# Reviewing a minibinder against Clostridium dUTPase

The starting design was an 82-residue minibinder with two main helices, and it had no reliably predicted position on its target, a Clostridium dUTPase. All structures and binding outcomes here were computed, and none was measured.

Target sequence: MNLKELFVLQKELDNHISKEHNLYNKNLLSKKILALQVELGELANETKCFKFWSNKKPSNKEIILEEYVDCLHFLLSIGLDKSFNDIEVINPKNESTYEMADYFLNLFVDINDFFVCSCKDQYITLFEDFLMLGNHLCFSEEDIKNAYIYRNKINHNRQINVY

Starting binder: GPLPGESPEEEKAREEEEFRKSMIVHFKARIEVHKALIKALRAANASGLADTSPAAKRYRLFLIAAYKLKIEFTKGRLKALQ

In silico complex, binder last:
Amino acid sequence: MNLKELFVLQKELDNHISKEHNLYNKNLLSKKILALQVELGELANETKCFKFWSNKKPSNKEIILEEYVDCLHFLLSIGLDKSFNDIEVINPKNESTYEMADYFLNLFVDINDFFVCSCKDQYITLFEDFLMLGNHLCFSEEDIKNAYIYRNKINHNRQINVY
Amino acid sequence: GPLPGESPEEEKAREEEEFRKSMIVHFKARIEVHKALIKALRAANASGLADTSPAAKRYRLFLIAAYKLKIEFTKGRLKALQ
Repeated sequence: MNLKELFVLQKELDNHISKEHNLYNKNLLSKKILALQVELGELANETKCFKFWSNKKPSNKEIILEEYVDCLHFLLSIGLDKSFNDIEVINPKNESTYEMADYFLNLFVDINDFFVCSCKDQYITLFEDFLMLGNHLCFSEEDIKNAYIYRNKINHNRQINVY
Repeated sequence: GPLPGESPEEEKAREEEEFRKSMIVHFKARIEVHKALIKALRAANASGLADTSPAAKRYRLFLIAAYKLKIEFTKGRLKALQ
């Protein structure tokens, strides 16, 4: 996936939010990491992958894609806070397939590892494993990019329309 | 940035190989960390010095399973790079 445009769009949004809420020079990294964990939990909930006691089916793909890009929003924002926006392309190669719940458990370990050691290689590992989840959900790179752009525009409009 | 006398194609190939090597080192290091965490969690369940309640032992078993799963994912990534 090419991240160049996504980081530019996310930086514009993050700067706008910082201006509107007077967040300049505040360390928000731990709050963004927690927000990513919450959004990852919401995404898991929409897939119903862990609800072995329920006959409920997963939410439709549009709802799942919306929650997926909400996770992507915080992942890009965390990368900007760490100045990792020089990463242009991430294309994970993987020949293995796992159970849906295992993708989520793997990502929660990645987020904890990143919180303990917020190095660039761990950020890349987290991002790669997040893209592997997106592939398992049958989202194309174009689906994810278009949904992110649409969601980013909505978030900008909410900030501009402060009534 | 390019090295002296390096073409754009040579720079790209060098940077890709440097990235691949960096990620191999990183994944190998993460596997060793996760193995050490599993060893410590198993020792805590065996020792009687840690919280021996059934809930605490079950939680440590859950963590062991999560780190084993992480090692499996990481080995898959290593195989794809090597």

Each candidate carried one new mutation in the binder and was compared with the incumbent, the best design up to that point.

## Ser22Asn

For Ser22Asn, the predicted binding verdict was neutral. The slightly larger amide on the binder's first helix found no consistent partner on the target, and the starting design remained the incumbent.

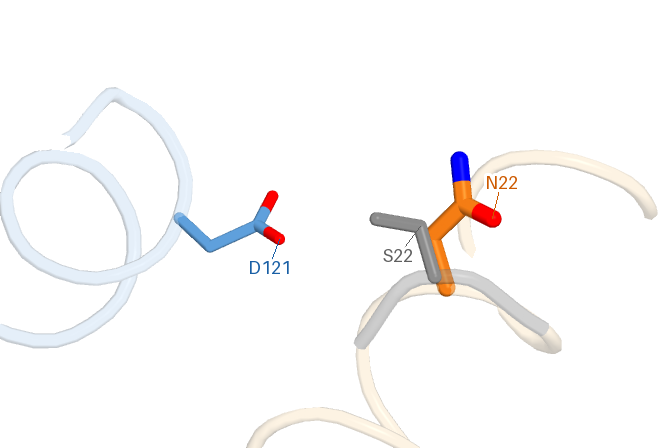
Ser22Asn near target Asp121, with the old side chain gray, the new one orange and target residues blue. Only one of the repeated predictions is pictured each time, with dashes for its possible hydrogen bonds; a bond that most other predictions lack is treated as absent in the text.

## Arg77Met

Arg77Met was flagged for lower predicted affinity and dropped. It replaced a positive charge on the second helix with a flexible hydrophobic chain. Neither design docked reliably, so contacts could not explain the decline.

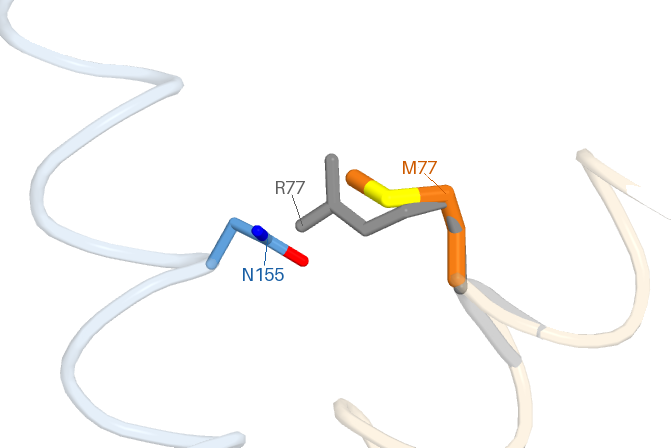
Arg77Met near target Asn155, with the old binder overlaid on the new pose.

## Phe73Arg

The effect of Phe73Arg on predicted binding was a reduction. An aromatic ring on the second helix became a long, charged chain, but the pose stayed too uncertain to suggest a cause. Phe73 was retained.

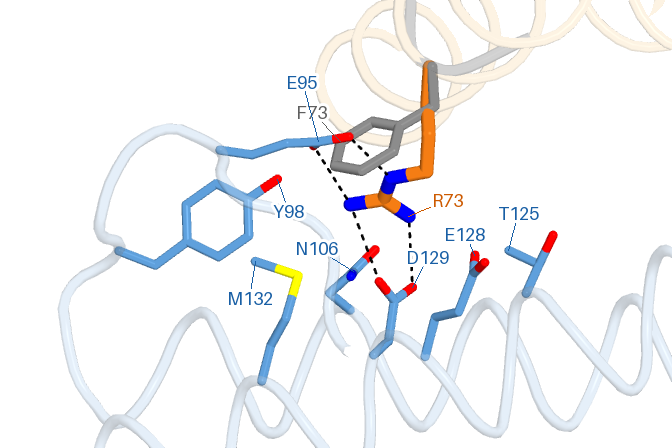
Phe73Arg near target Tyr98, Asn106, Glu128 and Asp129, with the old binder overlaid on the new pose.

## His26Arg

The His26Arg variant was predicted to bind worse and was set aside. Adding length and positive charge to the first helix left the binder without a settled position or dependable contacts to interpret.

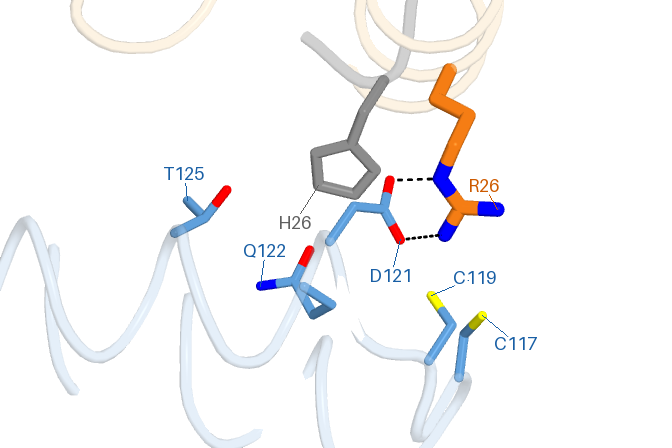
His26Arg near target Asp121, Gln122 and Thr125.

## His26Gln

With His26Gln, modelled association was disfavored relative to the incumbent. A neutral amide also failed to settle the pose, leaving the loss unexplained. His26 stayed.

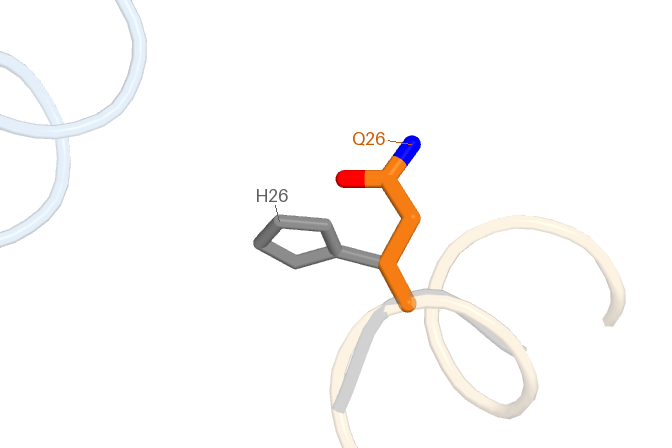
His26Gln, with the old binder overlaid on the new pose and no target residue close enough to draw.

## Arg77His

For Arg77His, the predicted verdict was favorable, and this candidate became the incumbent. The binder now had a defined pose, in which His77 rested against Asn94 in a target loop and hydrogen-bonded to Asp129 on a target helix. A compact polar ring may have suited this junction better than the longer, more flexible arginine or methionine.

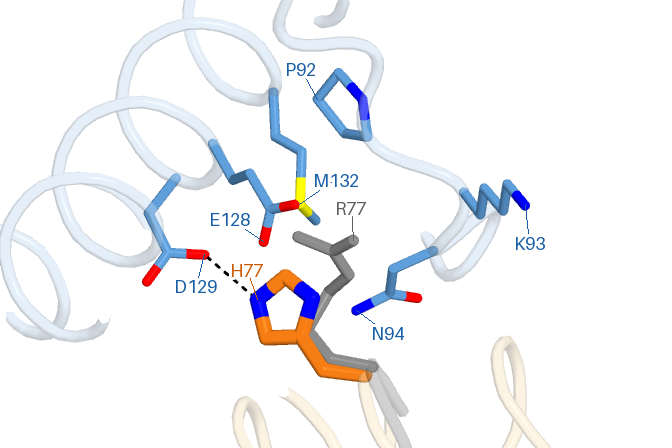
Arg77His near target Lys93, Asn94, Glu128 and Asp129.

## Arg30Met

Arg30Met sent predicted affinity sharply down and was rejected. On the first helix, Arg30 had formed a salt bridge with target Asp113. Methionine could not pair with a carboxylate, and the candidate no longer docked convincingly, suggesting that this charge pair helped anchor the binder.

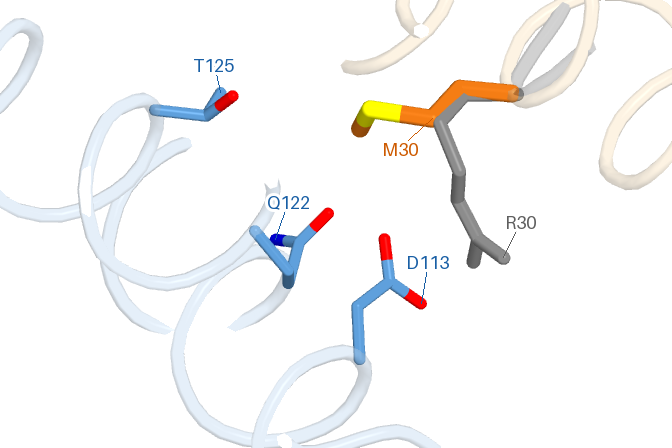
Arg30Met near target Asp113, Gln122 and Thr125, with the variant overlaid on the earlier pose.

## Phe73Gln

Judged against the incumbent, Phe73Gln caused a large reduction in predicted binding. Phe73 had nestled among target Tyr98, Asp102, Tyr103 and Asn106, whereas the glutamine candidate had no dependable pose and was discarded. A flexible amide probably could not replace the broad nonpolar face that the ring presented to the tyrosines.

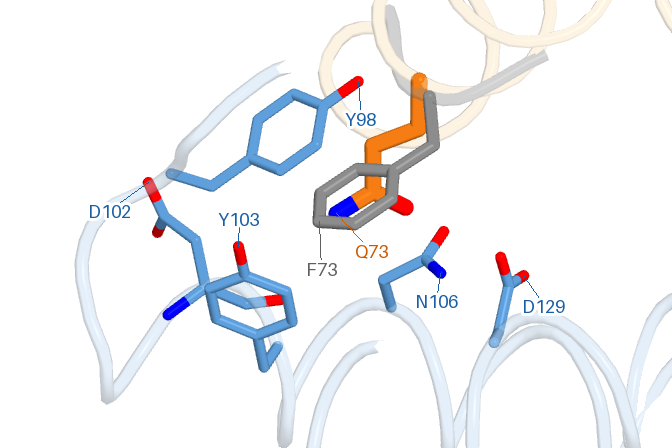
Phe73Gln near target Tyr98, Asp102, Tyr103 and Asn106, with the variant overlaid on the earlier pose.

## Ser22Arg

The Ser22Arg variant was predicted to bind better and took over as incumbent. Ser22 had hydrogen-bonded to target Asp121, while arginine both lay against that residue and formed a salt bridge with it. The charge pair apparently outweighed two losses nearby: binder Met23 no longer packed against target Ile124, and binder His26 lost its hydrogen bond to target Thr125.

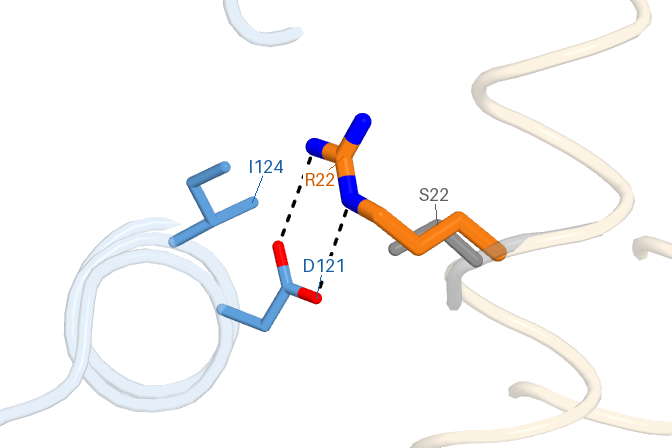
Ser22Arg near target Asp121 and Ile124.

## Leu81Ile

For the binder carrying Leu81Ile, predicted association was on par with the incumbent. At the end of the second helix, leucine had only grazed target Lys93. Isoleucine packed against it, and binder His26 regained its hydrogen bond to target Thr125. Neither contact brought a clear benefit, so Leu81 stayed.

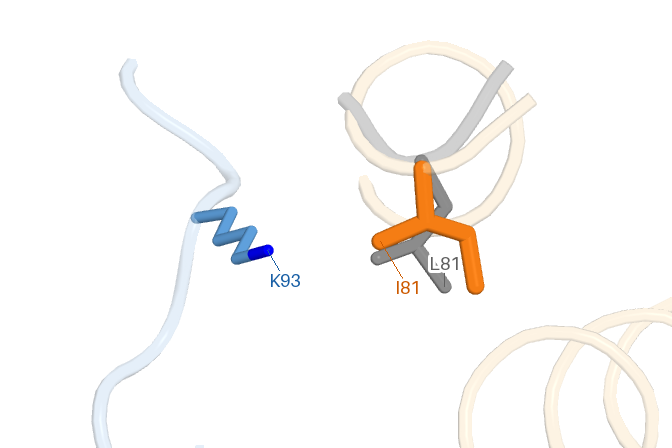
Leu81Ile beside target Lys93.

## Ala80Gly

For Ala80Gly, the computed verdict was neutral, and the incumbent stood. The alanine on the second helix had leaned on target Lys93 and Asn94, whereas glycine merely brushed Lys93. A new backbone hydrogen bond between binder Phe73 and target Asn94 may have offset the loss, or the methyl group may have contributed little.

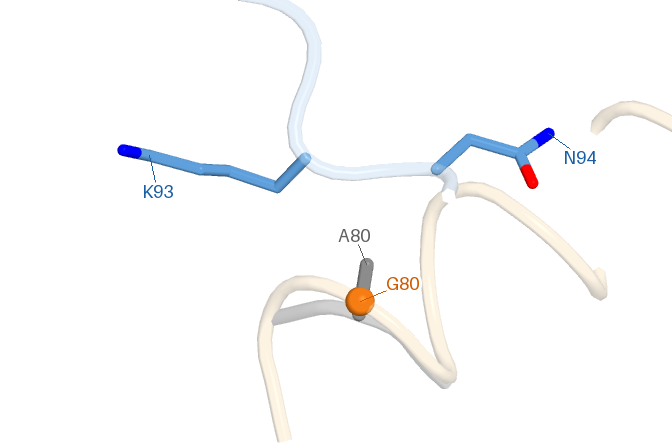
Ala80Gly near target Lys93 and Asn94.

## Phe73Tyr

Phe73Tyr was flagged for a steep fall in predicted affinity and was not kept. In the incumbent, Phe73 touched target Met132 as well as Tyr98, Asp102, Tyr103 and Asn106. Adding just a hydroxyl left the binder without a reliable pose. Together with the arginine and glutamine results, this suggested a snug site that tolerated extra polarity poorly, even on an aromatic ring.

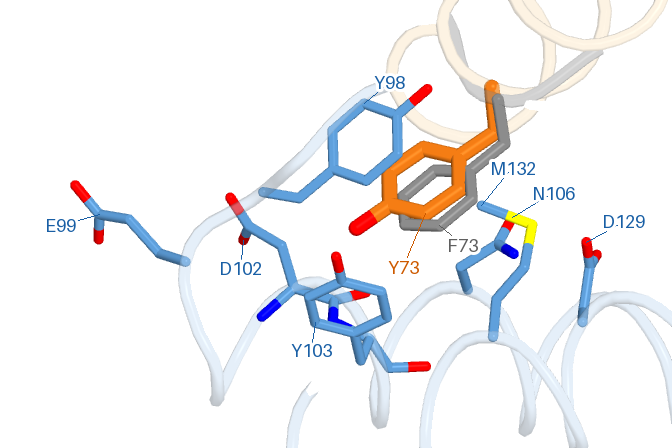
Phe73Tyr near target Tyr98, Asp102, Tyr103, Asn106 and Met132.

## Met23Arg

The effect of Met23Arg on predicted binding was a large improvement, making this the new incumbent. Methionine on the first helix had simply rested against target Asp121. Arginine formed salt bridges with Asp121 and Glu128, hydrogen-bonded to the Asp121 backbone and to Thr125, and packed against Ile124.

Arginine's aliphatic stem and charged, hydrogen-donating tip plausibly matched this mix of nonpolar and acidic groups along one target helix. The gain came even though binder Ala80 lost contact with target Asn94.

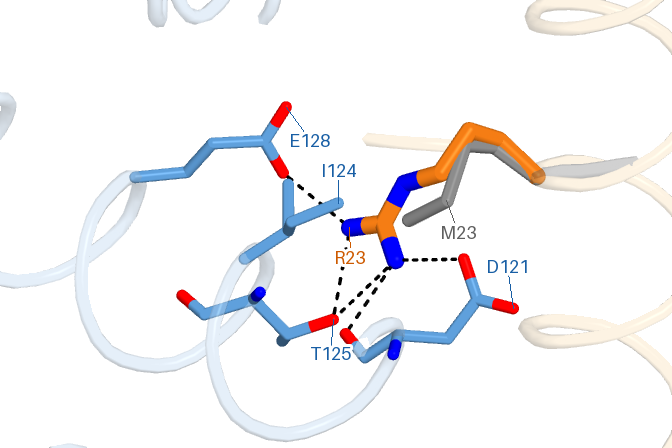
Met23Arg near target Asp121, Ile124, Thr125 and Glu128.

## Ala80Asp

The Ala80Asp variant was expected to bind worse and was dropped. Like alanine, aspartate packed against target Lys93, but it formed no salt bridge. Meanwhile, binder His77 traded its contact with target Asn94 for one with Glu128. That shift, or an unpaired negative charge facing a largely acidic surface, may have been the cost.

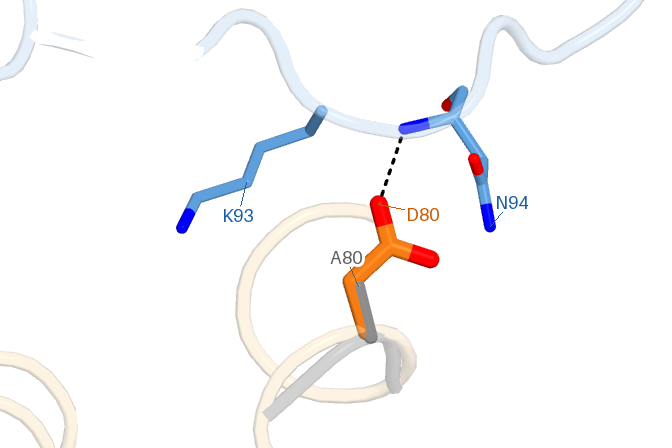
Ala80Asp near target Lys93 and Asn94.

## Arg22Lys

With Arg22Lys, predicted association was disfavored, and Arg22 was retained. Lysine kept the positive charge but made only glancing contact with target Asp121, losing the salt bridge. Charge alone seemed insufficient, and arginine's longer reach and broader tip probably engaged the carboxylate more readily.

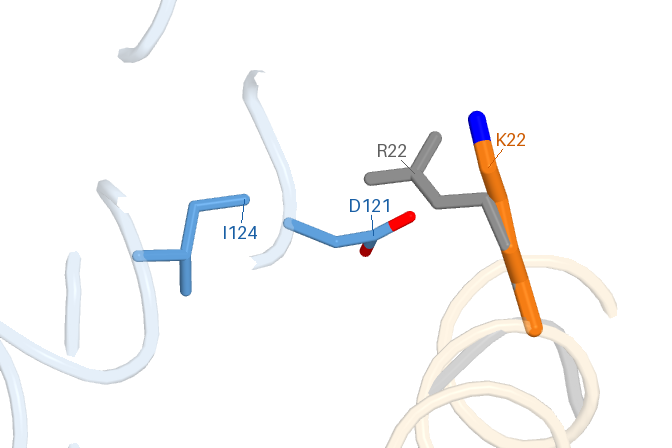
Arg22Lys near target Asp121 and Ile124.

## Leu69Ile

For Leu69Ile, the predicted verdict was neutral, leaving Leu69 in place. On the second helix, isoleucine preserved leucine's packing against target Asp102 and Leu105 and added Asn106, while binder Lys70 gained packing against target Asp110. The site appeared to accept either hydrophobic shape, with no clear reward for the added contacts.

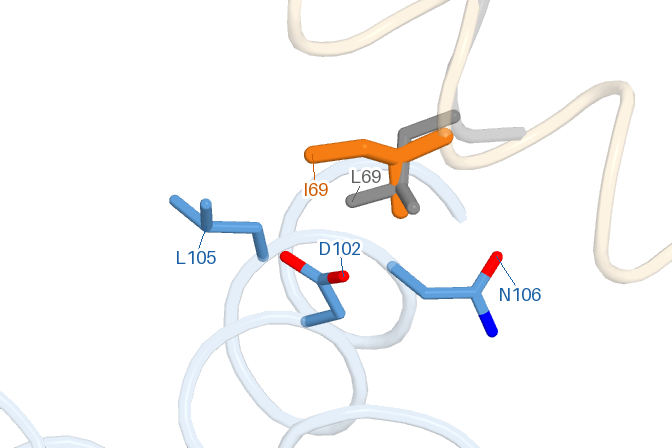
Leu69Ile near target Asp102, Leu105 and Asn106.

## His77Tyr

His77Tyr was flagged for lower predicted affinity, so His77 stayed. Tyrosine kept histidine's contact with target Asn94 and its hydrogen bond to Asp129. It also bonded to the Asp129 backbone and packed against Pro92, Lys93, Glu128, Asp129 and Met132. These richer contacts did not explain the decline, although the larger ring may have crowded the junction between loop and helix.

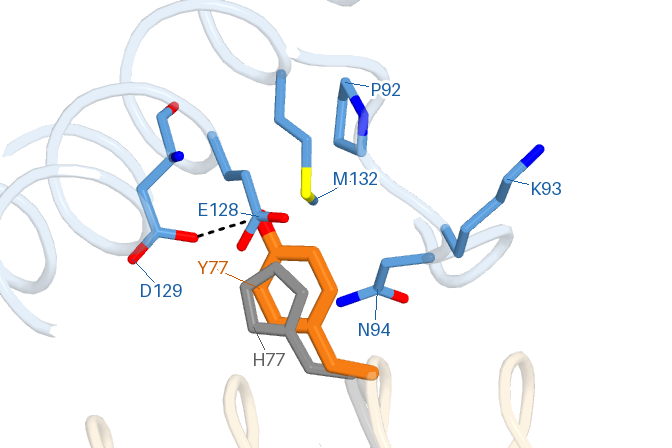
His77Tyr near target Pro92, Lys93, Asn94, Glu128, Asp129 and Met132.

## The resulting design

The best design carried Ser22Arg + Met23Arg + Arg77His. It was predicted to bind far better than the starting design, with a confidently modelled interface.

Final binder: GPLPGESPEEEKAREEEEFRKRRIVHFKARIEVHKALIKALRAANASGLADTSPAAKRYRLFLIAAYKLKIEFTKGHLKALQ

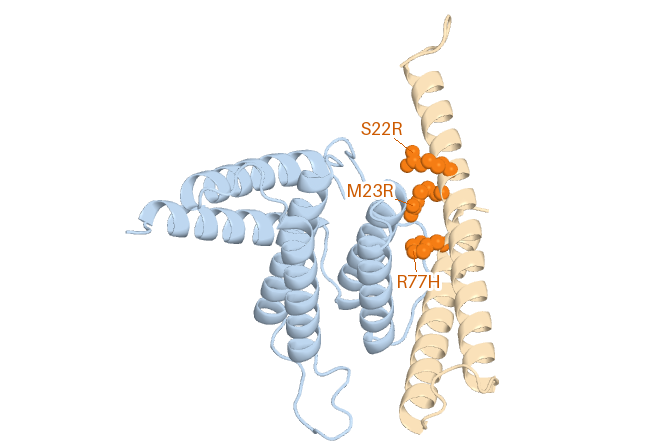
The final complex, with the target pale blue, the binder pale orange and the side chains that differ from the start as orange spheres.

## What this target wants from a binder

The predictions favored arginines on the binder's first helix, facing the target's acidic residues: Arg22 at Asp121, Arg23 spanning Asp121 and Glu128, and Arg30 at Asp113. On the second helix, they favored a nonpolar Phe73 against target Tyr98, Tyr103 and Met132, and a compact, polar His77 between target Asn94 and Asp129.

Other modelled contacts supported these positions. Binder Lys70 formed salt bridges with target Asp110 and Asp129, and binder His34 hydrogen-bonded to Asp113. Binder Phe19, Phe27 and Tyr67 packed against target Ile124, Thr125 and Val109, respectively. None of these binder residues was mutated, so their importance remained untested.

Binder positions 69 and 81 accepted leucine or isoleucine, and position 80 accepted alanine or glycine. The predictions argued against lysine at 22, methionine at 30, polar replacements at 73, larger side chains at 77 and aspartate at 80. Replacing His26 with arginine or glutamine was also disfavored, though only tested before the pose was defined. Added contacts alone were a poor guide, and the predicted gains came where a suitably sized polar side chain met one of the target's carboxylates.